The target was ATP synthase subunit delta from Erysipelotrichaceae, possibly a single domain of it: MASVIASRYAQALFELAKQEDLLDVCKEDLQTVAAGMIQYPELFALLKHPRINKKERKDILMKSFAGGQTYVMNFLKLLIDRNRFASIKDIEKRYQELYNEEKGIEIAYIQTAKPLDEAEEQQIVDMLKAKLKKDIIPKVKVEPELIAGLRIQVAGDVLDNSARNRLQRLKEQAKNS

The starting design was a 78-residue minibinder: MPNRSDPAYRAYRRELREIKDRLVDLYDILMAKAESGADARELLREVSDAIDFVQELLNEDEPEPTLEELMRMIRDED

The two are predicted to dock like this:
């Protein structure tokens, strides 16, 4: 339920930003606001507080994020008016998804047994870029449980050449032998 | 699907609003104590999450603006 509502609000801002050639600025401002709510949870609580009137909450918002893009600021005020400000983090996530789709960007979630150096990371990105014909943003997490190798999740596909996975396959093959 | 005219449903919504009011009172009491530290901040977060959950339940009946209405509201500088 919350994700459906968050999607509609995010879509509205996204479509307006696309029409006005403001996709990048709106992405950055929305990201700043969502990050601020995580970093300052008392501020987040004030902006959601049902006993603080909406005018006062909007004043707090304007002081907290002065200089934001006009449509983003109007959007945040609208969230206060509609009692949807609690959804701001989900809205930002959805906007980012829409933005990435529009720009032909895929996020590659890379799990590795050991830290990757810059050259290794770039090789993976370049391979994925050539295969998918999209810009790739890598998100790397070190997972020693893989023992060795990599697990990559991108565009709904999974490539897993980890030692953990190879050992599991050998165990399965031994049962069939 | 809730039946909005059902007296039992109306009573349910009144109880939700009362629960929200009590949670907001608790949040305000905890804030007024001005305590700091990880335990105090975690309690405030938990109470805030509970308020959010009850508010989502209350919002389920309200019609949401359409995409086009939202876009107009964002663009409007009135």
């Amino acid at each position: 339920m919350a994700s459906v509502i968050a999607s509609r609000y995010a879509q509205a801002l996204f479509e307006l930003a696309k029409q006005e050639d403001l996709l990048d600025v709106c992405k950055e401002d929305l990201q700043t606001v969502a990050a601020g709510m995580i970093q300052y949870p008392e501020l987040f609580a004030l902006l959601k507080h049902p006993r603080i009137n909406k005018k006062e909450r909007k004043d707090i918002l304007m002081k907290s994020f002065a200089g934001g893009q006009t449509y983003v600021m109007n959007f945040l005020k609208l969230l206060i008016d509609r009692n949807r400000f609690a959804s701001i983090k989900d809205i930002e996530k959805r906007y980012q998804e829409l933005y990435n789709e529009e720009k032909g960007i895929e996020i590659a979630y890379i799990q590795t047994a050991k830290p990757l150096d810059e050259a290794e990371e770039q090789q993976i990105v370049d391979m994925l870029k050539a295969k998918l014909k999209k810009d790739i943003i890598p998100k790397v997490k070190v997972e020693p449980e893989l023992i060795a190798g990599l697990r990559i999740q991108v565009a709904g596909d999974v490539l897993d050449n980890s030692a953990r996975n190879r050992l599991q396959r050998l165990k399965e093959q031994a049962k069939n032998s | 699907m809730p039946n909005r005219s059902d007296p039992a449903y109306r009573a349910y919504r009144r109880e939700l609003r009362e629960i929200k009011d009590r949670l907001v009172d608790l949040y305000d009491i905890l804030m007024a104590k001005a305590e700091s530290g990880a335990d105090a901040r975690e309690l405030l977060r938990e109470v805030s999450d509970a308020i959010d959950f009850v508010q989502e339940l209350l919002n389920e009946d309200e019609p949401e603006p359409t995409l086009e209405e939202l876009m107009r509201m964002i663009r409007d500088e009135d």

The site had two parts. In one, the binder's first two helices met the target's E42, A45, K48 and the H49–P50–R51 loop, largely through polar side chains. In the other, the binder's third helix lay on a mostly hydrophobic target surface that included Y9, A12, L13, L16, Y71, F75 and L78, while the preceding binder loop passed the target's R8, R82 and R84. All structures and effects described here came from computational prediction, and none was confirmed by experiment. Each candidate carried mutations in the binder and was compared with the reference, the best design up to that point.

The first candidate, V24T+D25T+P65Y, was predicted to be strongly beneficial. T24 preserved valine's packing on the target's P50 and R51. T25 exchanged a salt bridge to R51 for a hydrogen bond, while binder D28 picked up a salt bridge to that arginine. Y65 packed on target R82, as proline had, and added a hydrogen bond. Nearby, binder E62 paired with R82, Q55 reached target N83, and P63 and E64 lost contacts. No single mutation could be credited, and all three entered the reference.

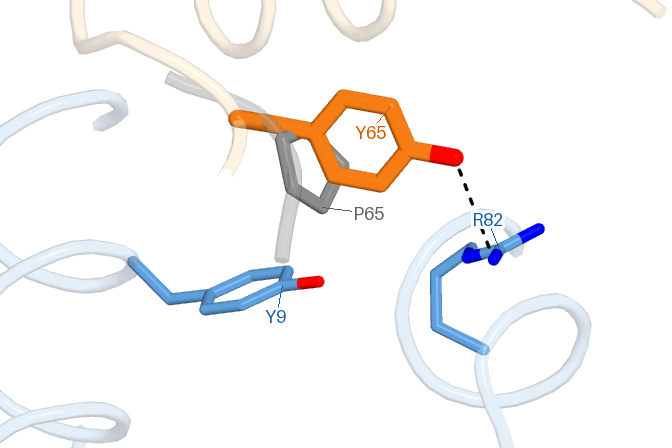
P65Y near target Y9 and R82, with the old side chain gray, the new one orange and target residues blue. Here and below, any dashes link polar atoms that lie close in one sampled model; the text counts only contacts that most of the models share.

T24N+D52E+I74F was computed to be very unfavorable. N24 replaced packing on the target's P50 and R51 with a hydrogen bond to R51, and binder D21 lost its hold on that arginine. E52 retained the salt bridge to target K48. F74 reached the target's Y9 and L78 but left L16 and Y71, suggesting that the ring sat differently from isoleucine in the hydrophobic patch.

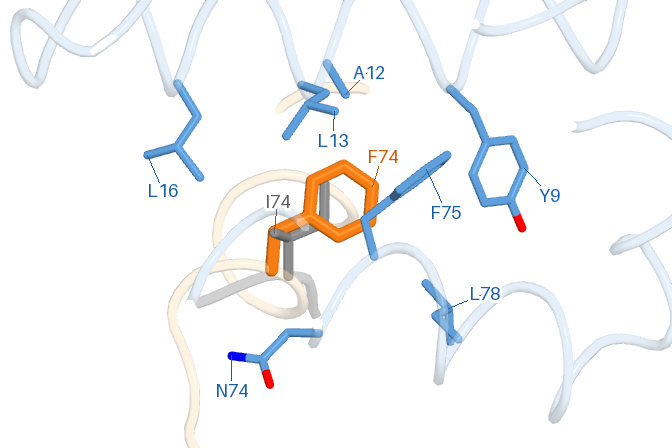
I74F among target Y9, A12, L13, L16, F75 and L78.

I19E+D21E+E64V was predicted to be neutral, so the reference stood. Binder position 19 made no steady contact with either side chain, E21 reproduced aspartate's salt bridge and backbone hydrogen bond to target R51, and V64 only grazed target R8.

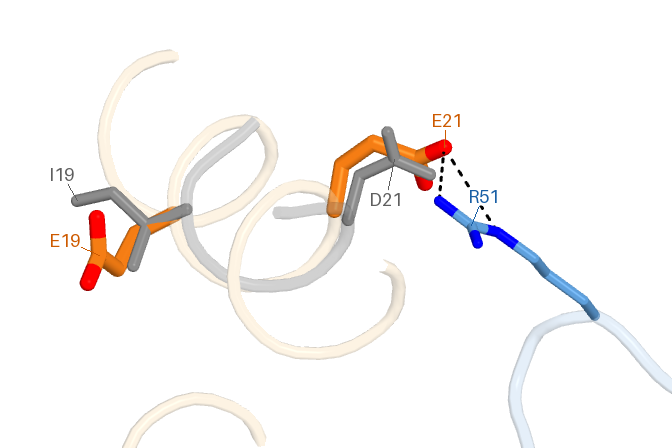
D21E and I19E, shown with target R51.

D28T+D52N+I74M was predicted to weaken binding severely, and no reliable complex emerged. The mutations removed the carboxylates that had paired with the target's R51 and K48, and put a flexible methionine where a branched isoleucine had packed on A12, L13, L16, Y71 and F75. Any of these might have been responsible.

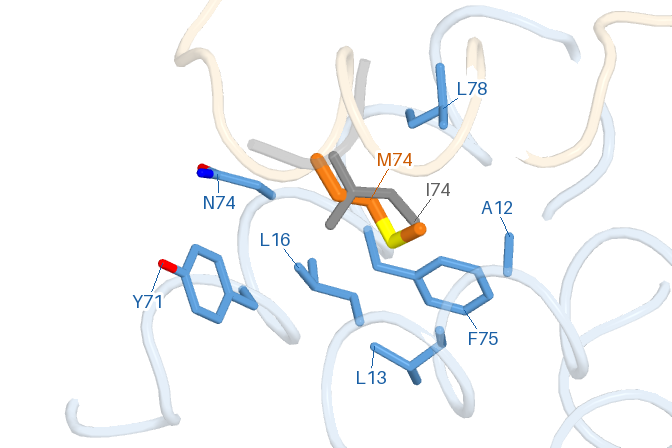
I74M with target A12, L13, L16, Y71 and F75.

D39E+E64V+L67V was predicted to be helpful and became the reference. The contacts did little to explain why. Binder residue 39 stayed clear of the target, V64 brushed the target's I5 and R8, and V67 packed on its Q11 and A12 just as leucine had. E64V had already appeared in a neutral candidate, so a better fit of the smaller residue at 67 was plausible but unproven.

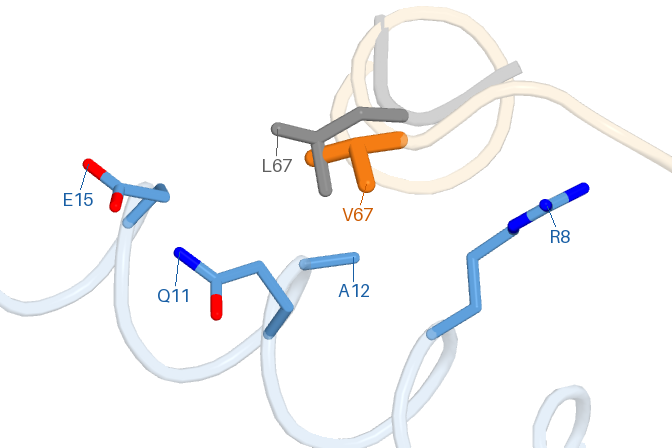
L67V beside target R8, Q11, A12 and E15.

Y27F+D28H+M31N was predicted to be highly deleterious. F27 no longer held tyrosine's contact with target A45, and N31 scarcely reached target E42, where methionine had packed. H28 still hydrogen-bonded to target H49 and also packed against it, but lacked the negative charge to pair with R51. The binder's first helix thus loosened at several neighboring points.

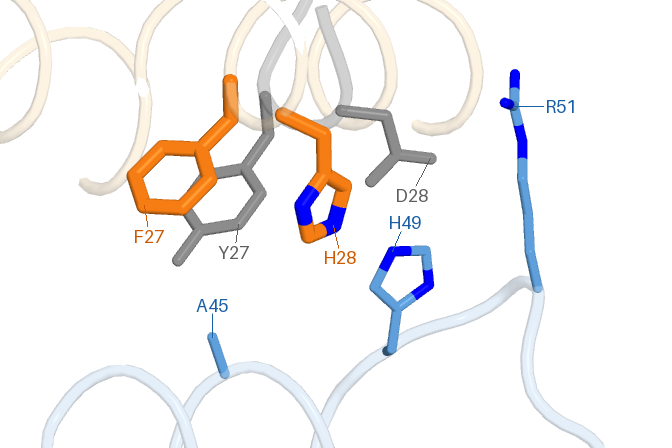
D28H and Y27F with target A45, H49 and R51.

K20E+V64I+R75L was computed to be unfavorable. E20 of the binder still packed on target P50, and I64 remained marginal. L75 lay on the target's L16 and Y71 but gave up arginine's salt bridge to target E20. The binder's S48 and D52 also lost contacts with target K48, so the cost may have arisen away from the mutated positions.

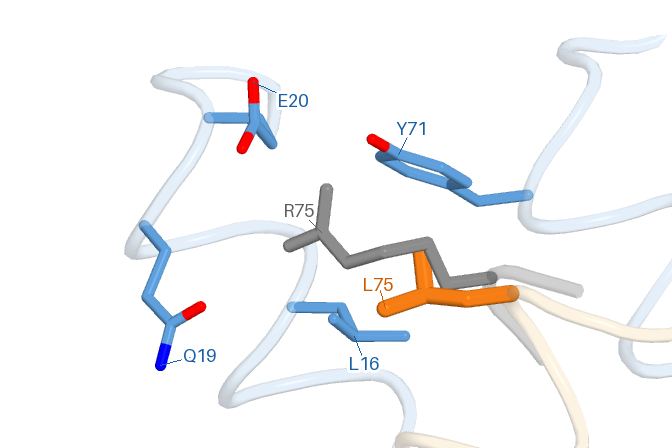
R75L near target L16, Q19, E20 and Y71.

For Y27A+Y65F+R75Y, the predicted effect was very harmful. Alanine at 27 no longer reached target A45. F65 kept its packing on target R82 and its backbone hydrogen bond to R8, but without the hydroxyl it lost the hydrogen bond to R82. Y75 packed on target Y71 in place of arginine's contacts with L16 and E20. The damage could have been spread over all three.

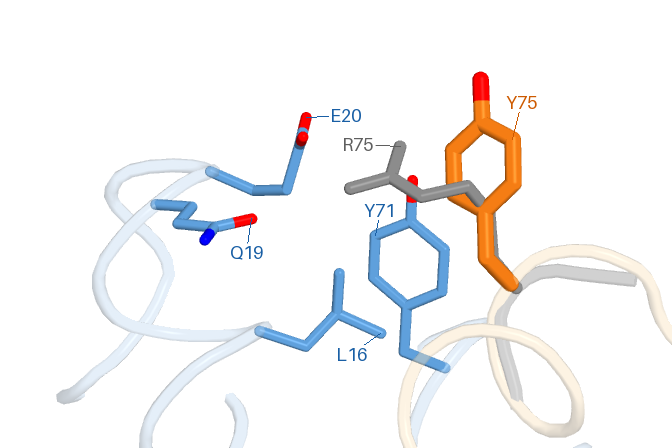
R75Y near target L16, Q19, E20 and Y71.

T25D+M31A+E62Q was predicted to be harmless, though it did not displace the reference. D25 regained its salt bridge to target R51 as binder D28 lost its own, as if the two acids could substitute for each other. A31 let go of target E42, suggesting that this packing was dispensable. Q62 replaced the salt bridge to target R82 with packing and with hydrogen bonds to the R82 backbone and to R84.

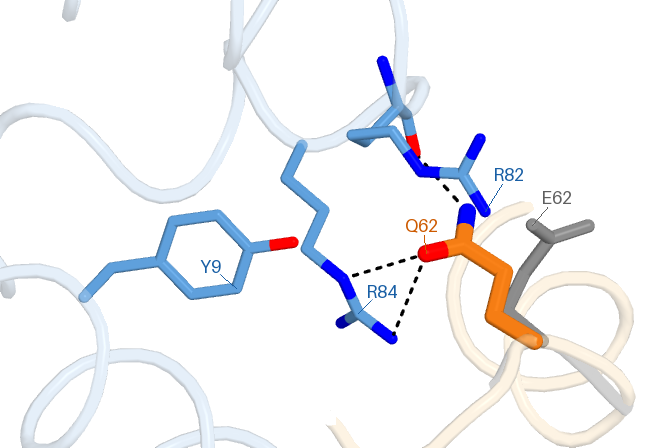
E62Q with target Y9, R82 and R84.

K20F+E62D+R75W also came out neutral in the prediction and was set aside. F20 packed on target P50 as lysine had, and the shorter D62 still paired with target R82. W75 lost the salt bridge to target E20 but covered L16 and Y71, so its broad ring may have made up for the missing charge.

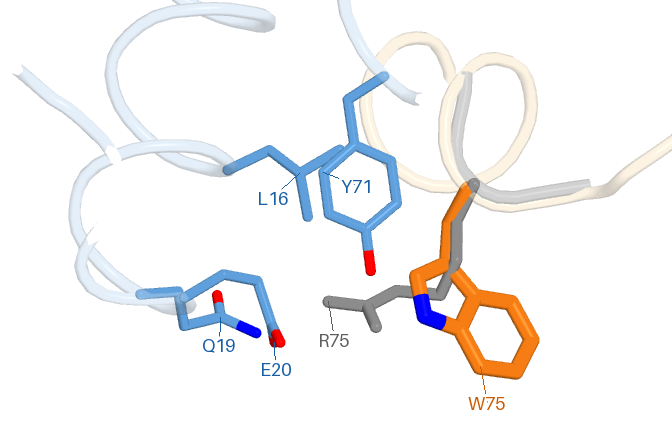
R75W near target L16, Q19, E20 and Y71.

Q55E+V67I+E77D was predicted to weaken binding. E55 mostly withdrew from target N83, whereas I67 added target R8 to its packing. At the binder's tail, D77 formed a salt bridge with target K77 but lost glutamate's salt bridge to K58 and backbone hydrogen bond to N74. Those losses may have outweighed the gains, including the departure of a like charge from beside target D81.

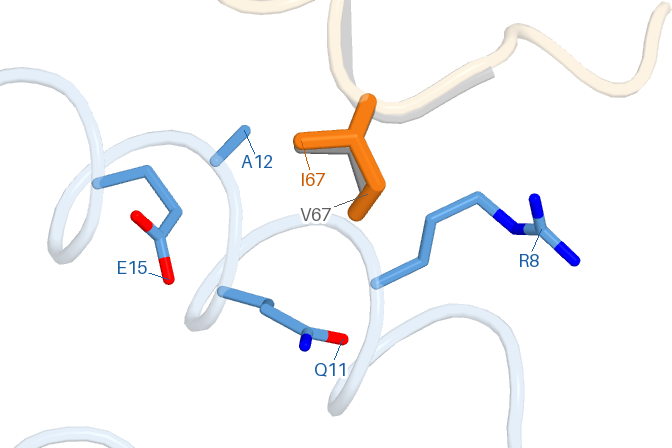
V67I beside target R8, Q11, A12 and E15.

R10Q+T25D+Y65L was predicted to be deleterious. Binder residue 10 had no steady target contact, and D25, again paired with target R51, had been tolerated earlier. That made L65 the likeliest cause. It only skimmed the target's R8, Y9 and R82, giving up both the packing and the hydrogen bonding of the tyrosine.

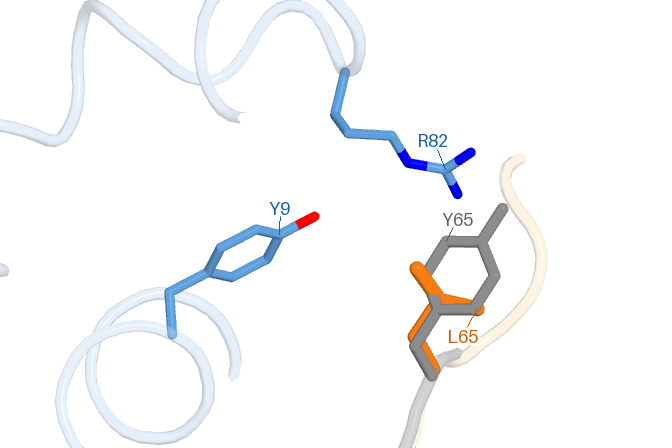
Y65L near target Y9 and R82.

Q55F+E62L+V67I was computed to be strongly unfavorable, with no trustworthy placement of the binder. Hydrophobic side chains replaced the glutamine on target N83 and the glutamate paired with R82, probably a poor match for this polar region. I67 had been compatible with a defined complex before, so it seemed unlikely to be the sole cause.

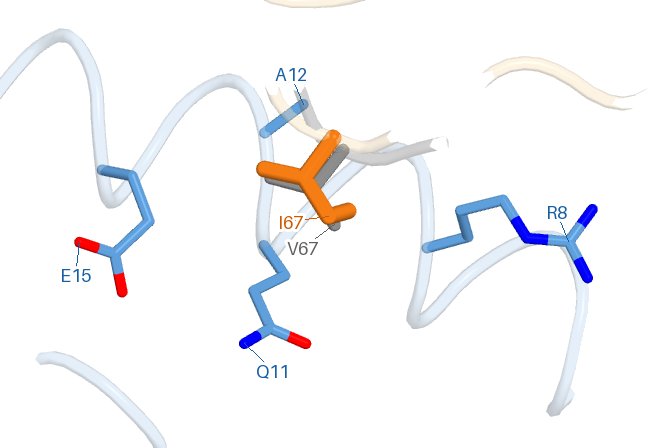
V67I with target R8, Q11, A12 and E15.

D21E+T24A+L70Y was predicted to be harmful. E21 kept the salt bridge to target R51 but this time lost the backbone hydrogen bond, and A24 packed on P50 without reaching R51. Y70 met the same target residues as leucine, R8, Y9 and A12. Its bulk may have disturbed the adjacent binder loop, since E62 moved from the target's R82 to Y9 and R84.

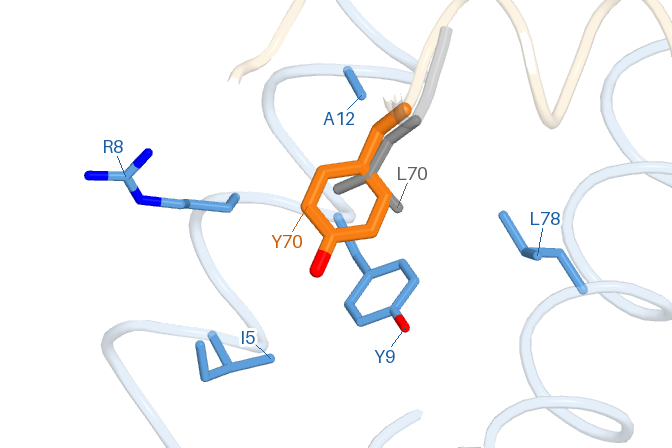
L70Y among target I5, R8, Y9, A12 and L78.

The predicted effect of L43Q+M71K+D78I was neutral, leaving the reference in place. Binder residue 43 lay outside the interface, and I78 dropped a backbone hydrogen bond to target K77. K71 preserved methionine's packing on the target's A12, E15 and L16, presumably through its aliphatic stem, and added a salt bridge to E15. That gain may have been offset, as binder R75 lost its pairing with target E20 and binder E68 came close to the like-charged E15.

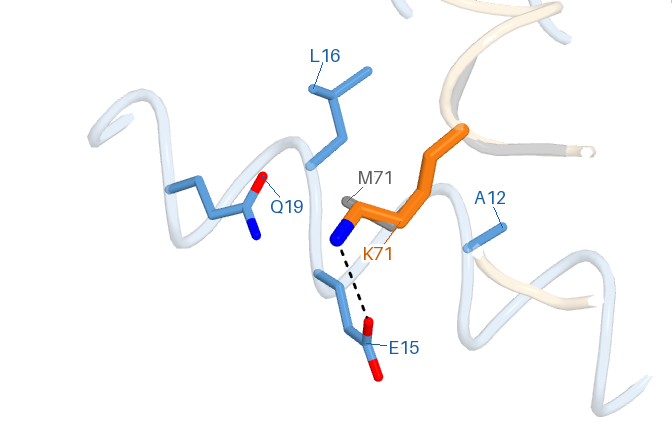
M71K with target A12, E15, L16 and Q19.

K20M+Y27T+R75Q was computed to be unfavorable, and the binder shifted on the target. M20 still packed on target P50, but T27 made only glancing contact with A45 and H49, and binder M31 came off target E42. Q75 stayed on target L16 with neither arginine's salt bridge nor tryptophan's extra packing.

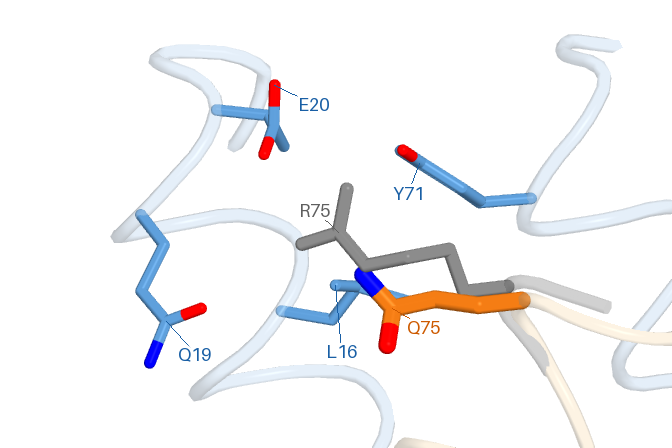
R75Q near target L16, Q19, E20 and Y71.

D21S+E62M+M71S was predicted to weaken binding greatly and gave no dependable binding mode. It removed the acids paired with the target's R51 and R82, along with the long side chain that had covered A12, E15 and L16. With several regions stripped at once, their contributions could not be separated.

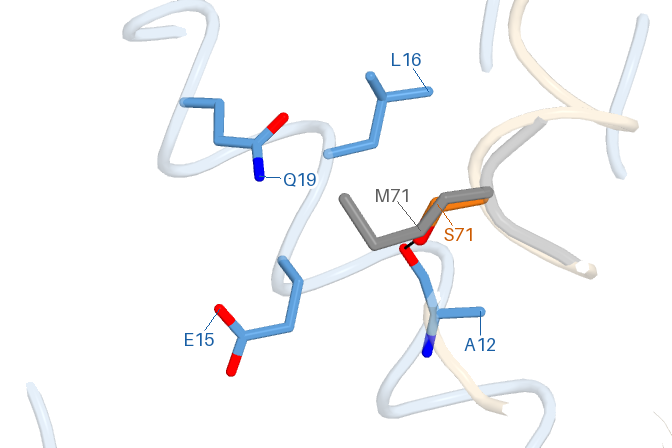
M71S with target A12, E15, L16 and Q19.

The best design overall was the fifth candidate, carrying V24T+D25T+D39E+E64V+P65Y+L67V relative to the start. It was predicted to be far more favorable than the starting design, and its interface was modelled with confidence. Its sequence was: MPNRSDPAYRAYRRELREIKDRLTTLYDILMAKAESGAEARELLREVSDAIDFVQELLNEDEPVYTVEELMRMIRDED

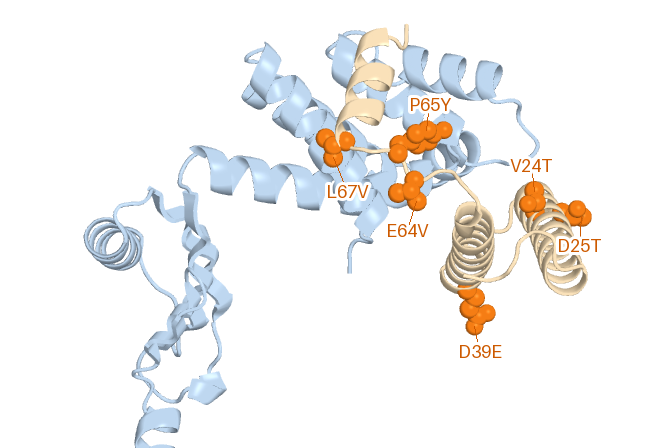
The final complex, with the target pale blue, the binder pale orange and side chains that differ from the start as orange spheres.

Since mutations always came in groups, the preferences at individual positions remained inferences. Around the target's K48–R51 stretch, the predictions favored an acid at binder position 21, aspartates at 28 and 52, threonine at 24, and threonine or aspartate at 25, with Y27 resting on target A45. Facing the target's R82, N83 and R84, they favored Y65 for its ring and hydroxyl, glutamine at 55, and an acid or amide at 62.

On the target's hydrophobic patch, the predictions favored aliphatic residues, namely the binder's V67, L70 and I74, with a long side chain such as methionine or lysine at 71. Arginine or tryptophan suited binder position 75, and glutamate at 77 reached target K58. The changes to avoid, by these predictions, were hydrophobic residues at 55 and 62, aromatic rings at 70 and 74, replacement of either interface tyrosine, and removal of several acids facing the target's basic residues at once.